Side-chain edits in a minibinder against UPF0310 protein KC708_14295

The target is UPF0310 protein KC708_14295 from an Anaerolineae bacterium.

Target sequence: MSRYWIGIASSNHVAIGVEGGFCQLGHGKHTPVMRLKPDDWLIYYAPRTQLKGGDKVQSFVAIGQILEGEPYQHAQTEQFTPWRRDVNYLDAETAPIRPLLHILNCIHDPQHWGMQFRRSLFEIDQHDFEIIADAMNVSEAVEPQAG

Starting sequence of the 73-residue minibinder: MRRRMSLEELAERWKSELERAGNAREFIRREVKRMRESKEDDPAYDAFEDILEEYGVDFFELIEVIDEVYDEQ

All structures and binding outcomes described here are computed predictions, not measurements.

The first mutant carries Y70F and is compared with the starting design, which serves as the reference until a better one replaces it. Y70, in binder helix 4, lies against target M115, Q116 and R119 and hydrogen-bonds to the Q116 backbone. The edit probably leaves binding about as tight, according to the prediction. Phenylalanine loses the hydrogen bond but keeps the same neighbours, which suggests that the hydroxyl adds little. The reference is unchanged.

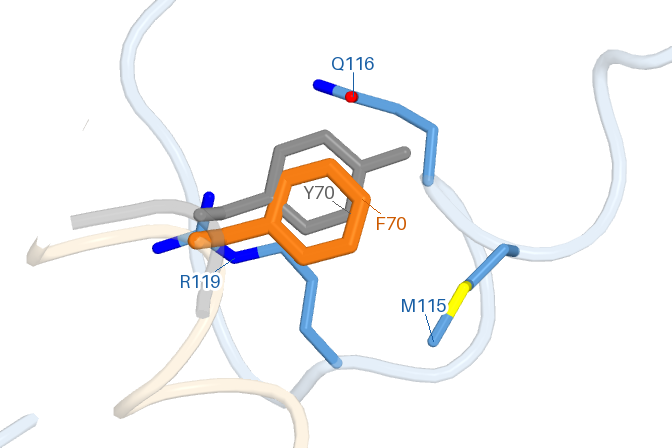
Y70F beside target M115, Q116 and R119, with the old side chain in gray, the new one in orange and target residues in blue. The close-ups each come from a single predicted structure, whose polar contacts are dashed; only those that persist from model to model count as bonds in the text.

Y45F removes the hydroxyl from a tyrosine in binder helix 3 that rests on target M115 and R118. Modelled binding holds steady, and the edit is not kept. The pose shifts, and F45 touches only M115. Among other changes, binder D42 loses its salt bridge to target R118, while binder M35 reaches target M115 and binder D46 hydrogen-bonds to the backbone of target G114. These gains and losses may roughly cancel.

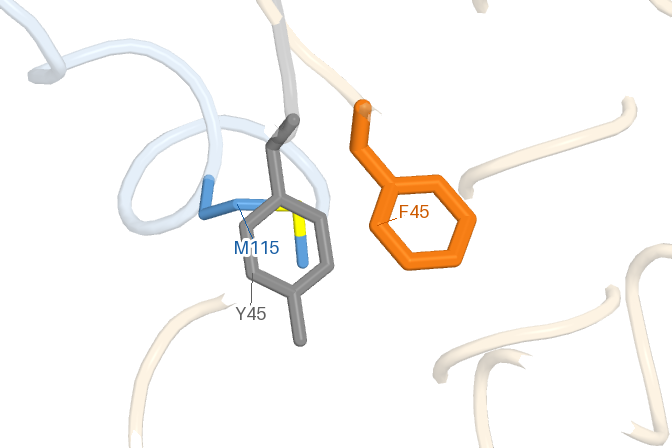
Y45F beside target M115, with the old binder laid onto the new pose.

E64S shortens a glutamate in binder helix 4 that forms a salt bridge with target K29. The edit is of interest because it scarcely moves predicted binding. Serine makes no lasting contact with the target, so this ion pair appears dispensable, as is common for charges that water can easily reach. The reference keeps E64.

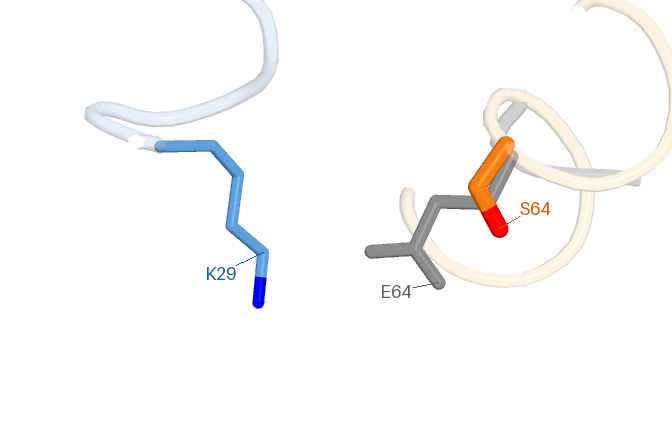
E64S beside target K29.

F60N puts a small amide in place of a ring in binder helix 4 that contacts target H27 and L51. The mutant is expected to bind about as tightly as the reference and is set aside. N60 touches target H27 and K29, and binder F59 now meets H27 too, perhaps making up for the lost ring.

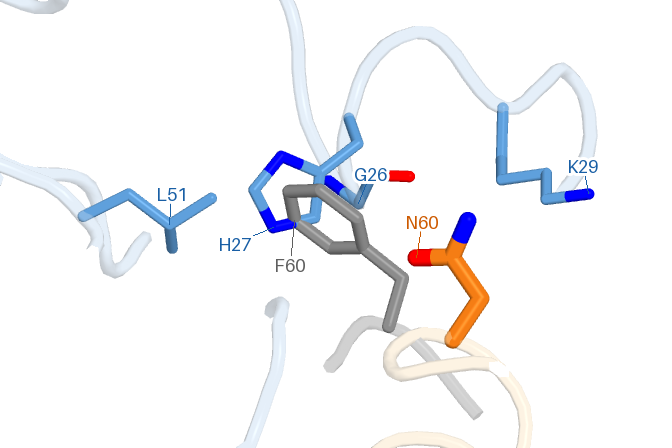
F60N among target G26, H27, K29 and L51.

F60G removes the same side chain altogether, taking the ring away from target H27 and L51. Binding rises sharply in the model, and this mutant becomes the reference. G60 only grazes target G26, H27 and K29, but binder I63 gains contact with G26 and binder E64 settles against K29, while binder E53 loses some contact with target K52. Glycine usually destabilizes a helix, yet here the absence of a side chain may let helix 4 sit better against the target loop, in a way that even asparagine does not allow.

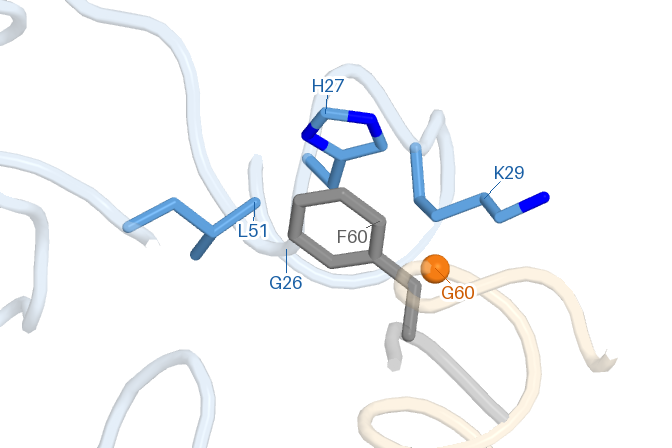
F60G among target G26, H27, K29 and L51.

V32P replaces a valine in binder helix 2 that touches target M115. The edit is notable because it severely impairs predicted binding, and it is dropped. The mutant cannot be placed reliably on the target, so its contacts are unknown. Proline lacks the backbone NH needed for helical hydrogen bonding, so the likely cause is a distorted helix 2, beyond any loss of the valine's own contact.

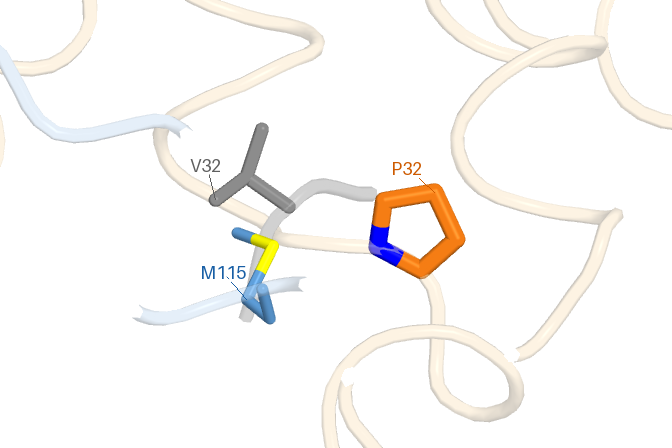
V32P beside target M115, with the mutant laid onto the earlier design's pose.

D67S alters an aspartate in binder helix 4 that hydrogen-bonds to both the backbone and the side chain of target S120. By the prediction, the edit leaves the binder holding the target far less tightly, and D67 stays. Serine merely brushes target R119 and S120. It is probably too short to reproduce the hydrogen bonds, and it also removes a negative charge beside the arginine.

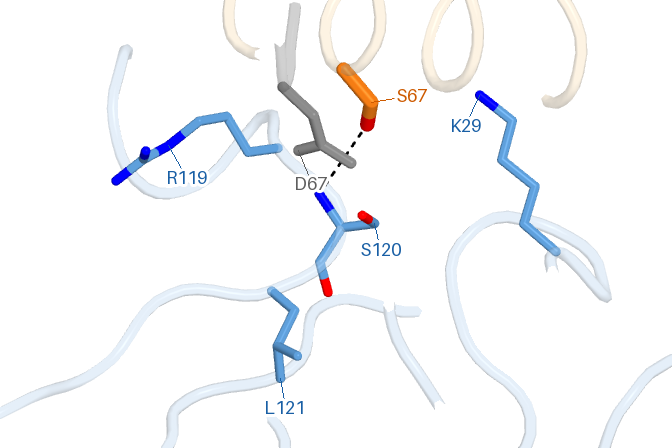
D67S among target K29, R119, S120 and L121.

Y45W enlarges the binder ring that lies on target M115 and R118. Computed binding drops, and the edit is discarded. Tryptophan keeps both neighbours, but the salt bridges from binder K39 to target D109 and from binder D42 to target R118 disappear, as does the contact of K39 with target H112. Binder E40 and D41 pick up target W113 and K56, respectively. The larger ring seems to push the adjoining stretch of binder into a less favourable arrangement.

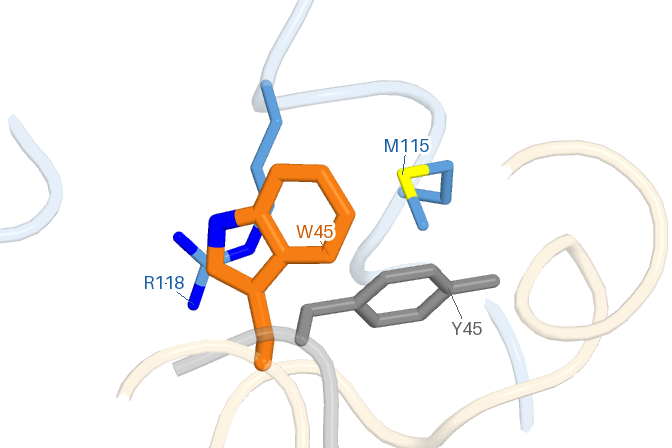
Y45W beside target M115 and R118.

Y45I exchanges the same tyrosine, still against target M115 and R118, for a branched aliphatic residue. The edit deserves attention because it improves predicted binding, and it joins F60G in the reference. I45 contacts target G114 as well as M115 and R118. Binder M35 reaches M115, binder D42 hydrogen-bonds to target Q58 and binder D46 leans on target R48, although binder D50 and E53 lose their salt bridges to target K52. With phenylalanine neutral in the starting design and tryptophan unfavourable, a compact nonpolar side chain appears to seat helix 3 better than a ring does.

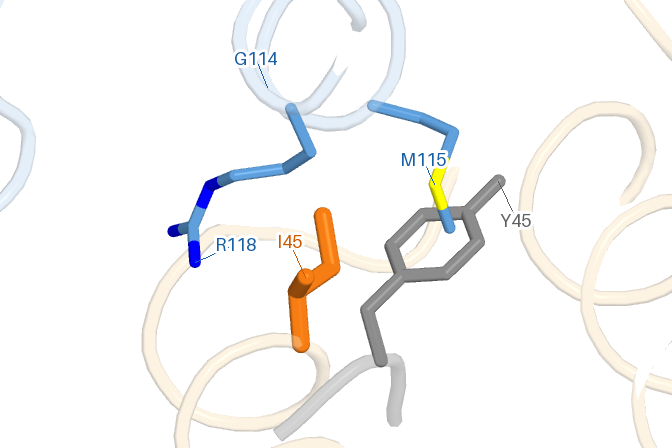
Y45I beside target G114, M115 and R118.

I63T introduces a hydroxyl in binder helix 4, where isoleucine sits against target G26 and S120. The edit is predicted to leave binding weaker and is not kept. Threonine touches target H27 and S120 and hydrogen-bonds to H27. Further away, binder E53 regains its salt bridge to target K52, but binder D46 and D50 lose contacts with target R48, and D50 loses its hydrogen bond to the K52 backbone. The new polar bonds apparently do not repay the smaller nonpolar surface and the looser hold of helix 3.

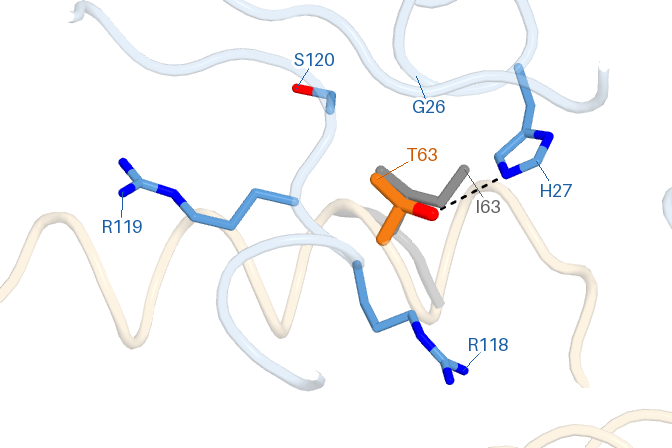
I63T among target G26, H27, R118, R119 and S120.

P43E changes a proline early in binder helix 3 that has no stable contact with the target. Binding stays level in the model, so the reference stands. Glutamate comes only fleetingly near target K56. Binder D42 gains contacts with target W113 and R118, while binder D58 loses its salt bridge to target K29. The added charge probably lies too near the edge of the interface to matter.

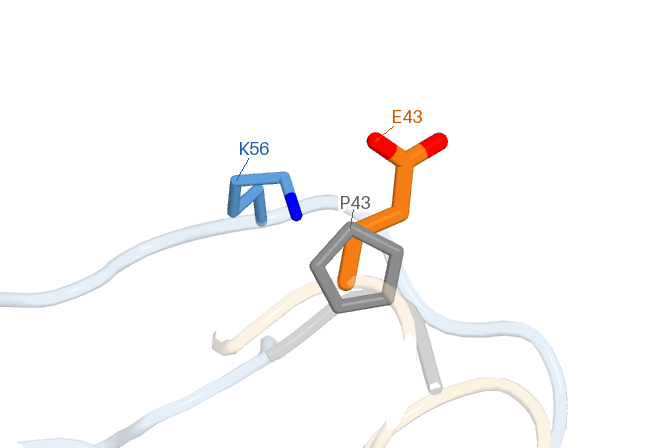
P43E beside target K56.

F59Q substitutes a polar side chain for a ring in binder helix 4 that touches target H27 and L51. The edit is informative because it impairs predicted binding, and F59 is retained. Glutamine still meets H27 but no longer L51. Binder D58 loses its salt bridge to target K29, while binder D67 gains one to target R119. The likely cost is the hydrophobic contact with the leucine, which an amide replaces poorly.

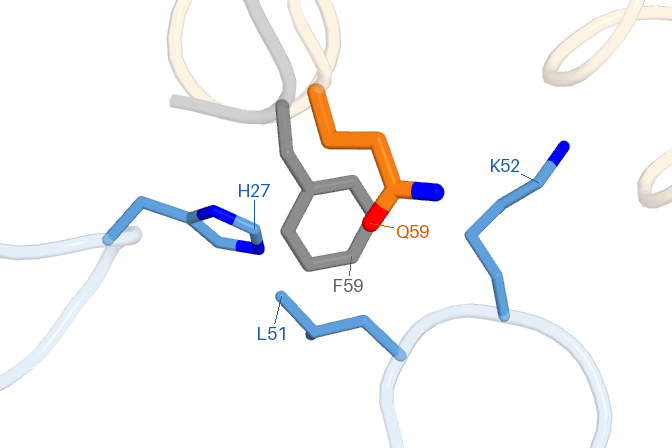
F59Q beside target H27, L51 and K52.

R13Y falls in binder helix 1, where the arginine makes no persistent contact with the target. Predicted binding is probably just as tight, and the edit is not carried forward. Tyrosine finds no partner on the target either, as would be expected away from the binding face. The salt bridge between binder D58 and target K29 lapses without evident cost.

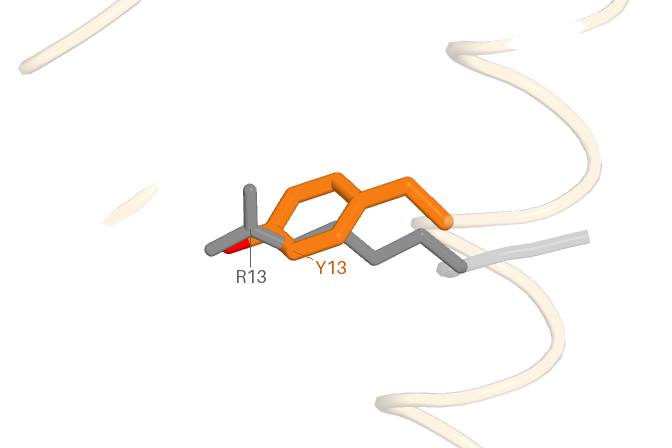
R13Y, with no target residue close enough to be drawn.

I28L swaps one isomer for another in binder helix 2, at a position that does not engage the target. Computed binding holds steady, and the reference keeps I28. Leucine also stays clear of the target. Binder I63 and D67 both gain contact with target R119, but these adjustments seem too minor to alter the outcome.

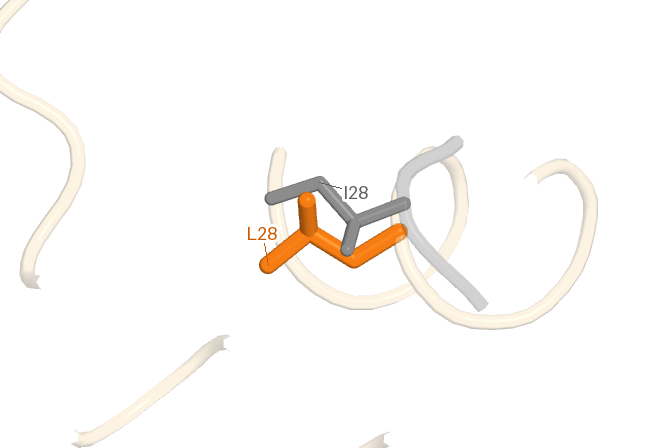
I28L, with no target residue near enough to appear.

D50S alters an aspartate in binder helix 3 that forms a salt bridge with target R48, lies against target K52 and hydrogen-bonds to the K52 backbone. The edit merits a look because it weakens modelled binding, and it is set aside. Serine keeps none of these contacts, and binder D46, E53 and D58 lose contacts with target R48, L51 and K29, respectively. The carboxylate therefore seems to fasten helix 3 to this basic loop and to help position its neighbours.

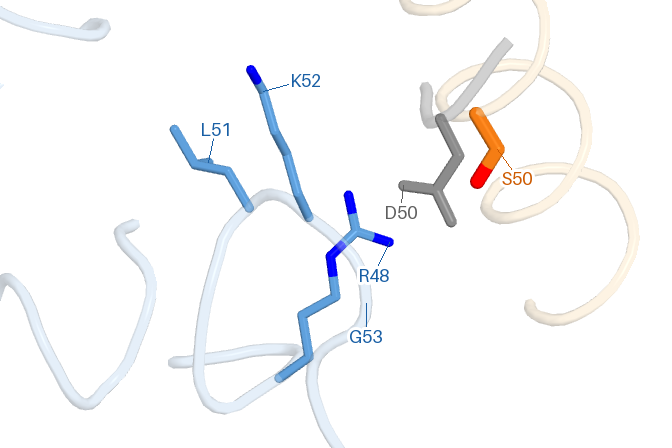
D50S among target R48, L51, K52 and G53.

D42I places a nonpolar residue in binder helix 3, where aspartate hydrogen-bonds to target Q58 and pairs with target R118. The mutant is expected to bind about as tightly, so D42 remains. Isoleucine rests instead on target W113 and G114, and this new packing plausibly offsets the polar bonds given up.

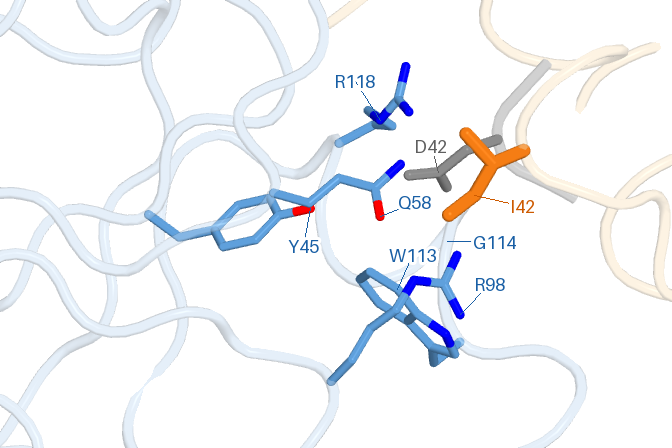
D42I among the target's Y45, Q58, R98, W113, G114 and R118.

D67N converts the binder aspartate that hydrogen-bonds to the backbone and side chain of target S120 into its neutral amide. Binding drops steeply in the model, and the edit is rejected. Asparagine still hydrogen-bonds to target R119 and S120, but the bond to the S120 backbone is gone. Taken with D67S, this suggests that size and polarity are not enough, and that the site favours a carboxylate able to accept the backbone hydrogen bond next to a positive charge.

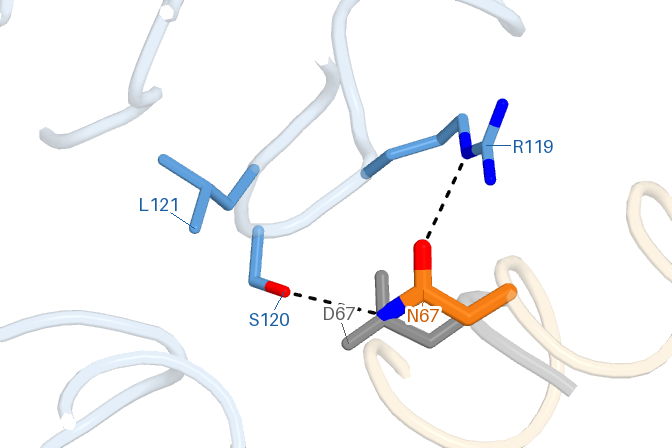
D67N beside target R119, S120 and L121.

The best design overall is the reference carrying F60G and Y45I. It is predicted to bind far better than the starting design, and its interface is modelled with confidence.

Final sequence: MRRRMSLEELAERWKSELERAGNAREFIRREVKRMRESKEDDPAIDAFEDILEEYGVDFGELIEVIDEVYDEQ

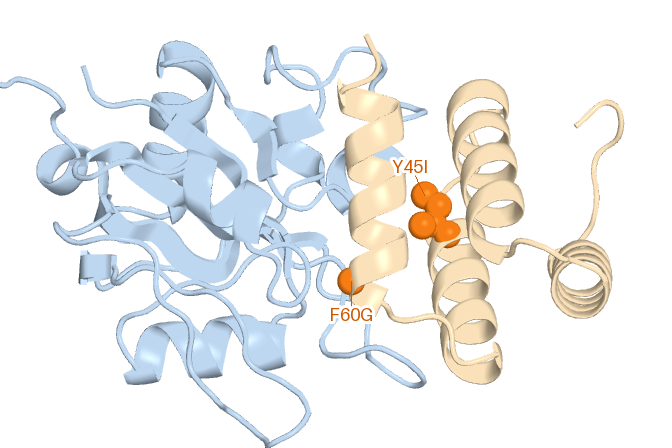
The whole final complex, with the target in pale blue, the binder in pale orange and the side chains that differ from the start as orange spheres.

The predictions favour a binder that meets this target's basic surface with acidic side chains and closely fitted nonpolar ones, mainly from helices 3 and 4. The clearest preferences among the acids are for aspartate at binder position 67, bonded to target S120, and at position 50, holding target R48 and the K52 backbone. Binder D46, E49 and D71 also pair with target arginines, though their contributions are untested. Not every polar bond counts, since the carboxylates of binder D42 and E64 and the hydroxyl of Y70 can each be given up with little predicted change.

For packing, the predictions favour a compact aliphatic residue at binder position 45 against target G114, M115 and R118, a hydrophobic ring at 59 against target H27 and L51, isoleucine at 63 against target G26 and S120, and no side chain at 60. Binder V32, M35, I66 and Y70 complete a nonpolar patch around target M115. The changes to avoid are added bulk at 45, polar replacements at 59 or 63, loss of the carboxylate at 50 or 67, and proline at 32 within helix 2. The edits at 13, 28 and 43, which lie off the interface or at its rim, bring no predicted gain.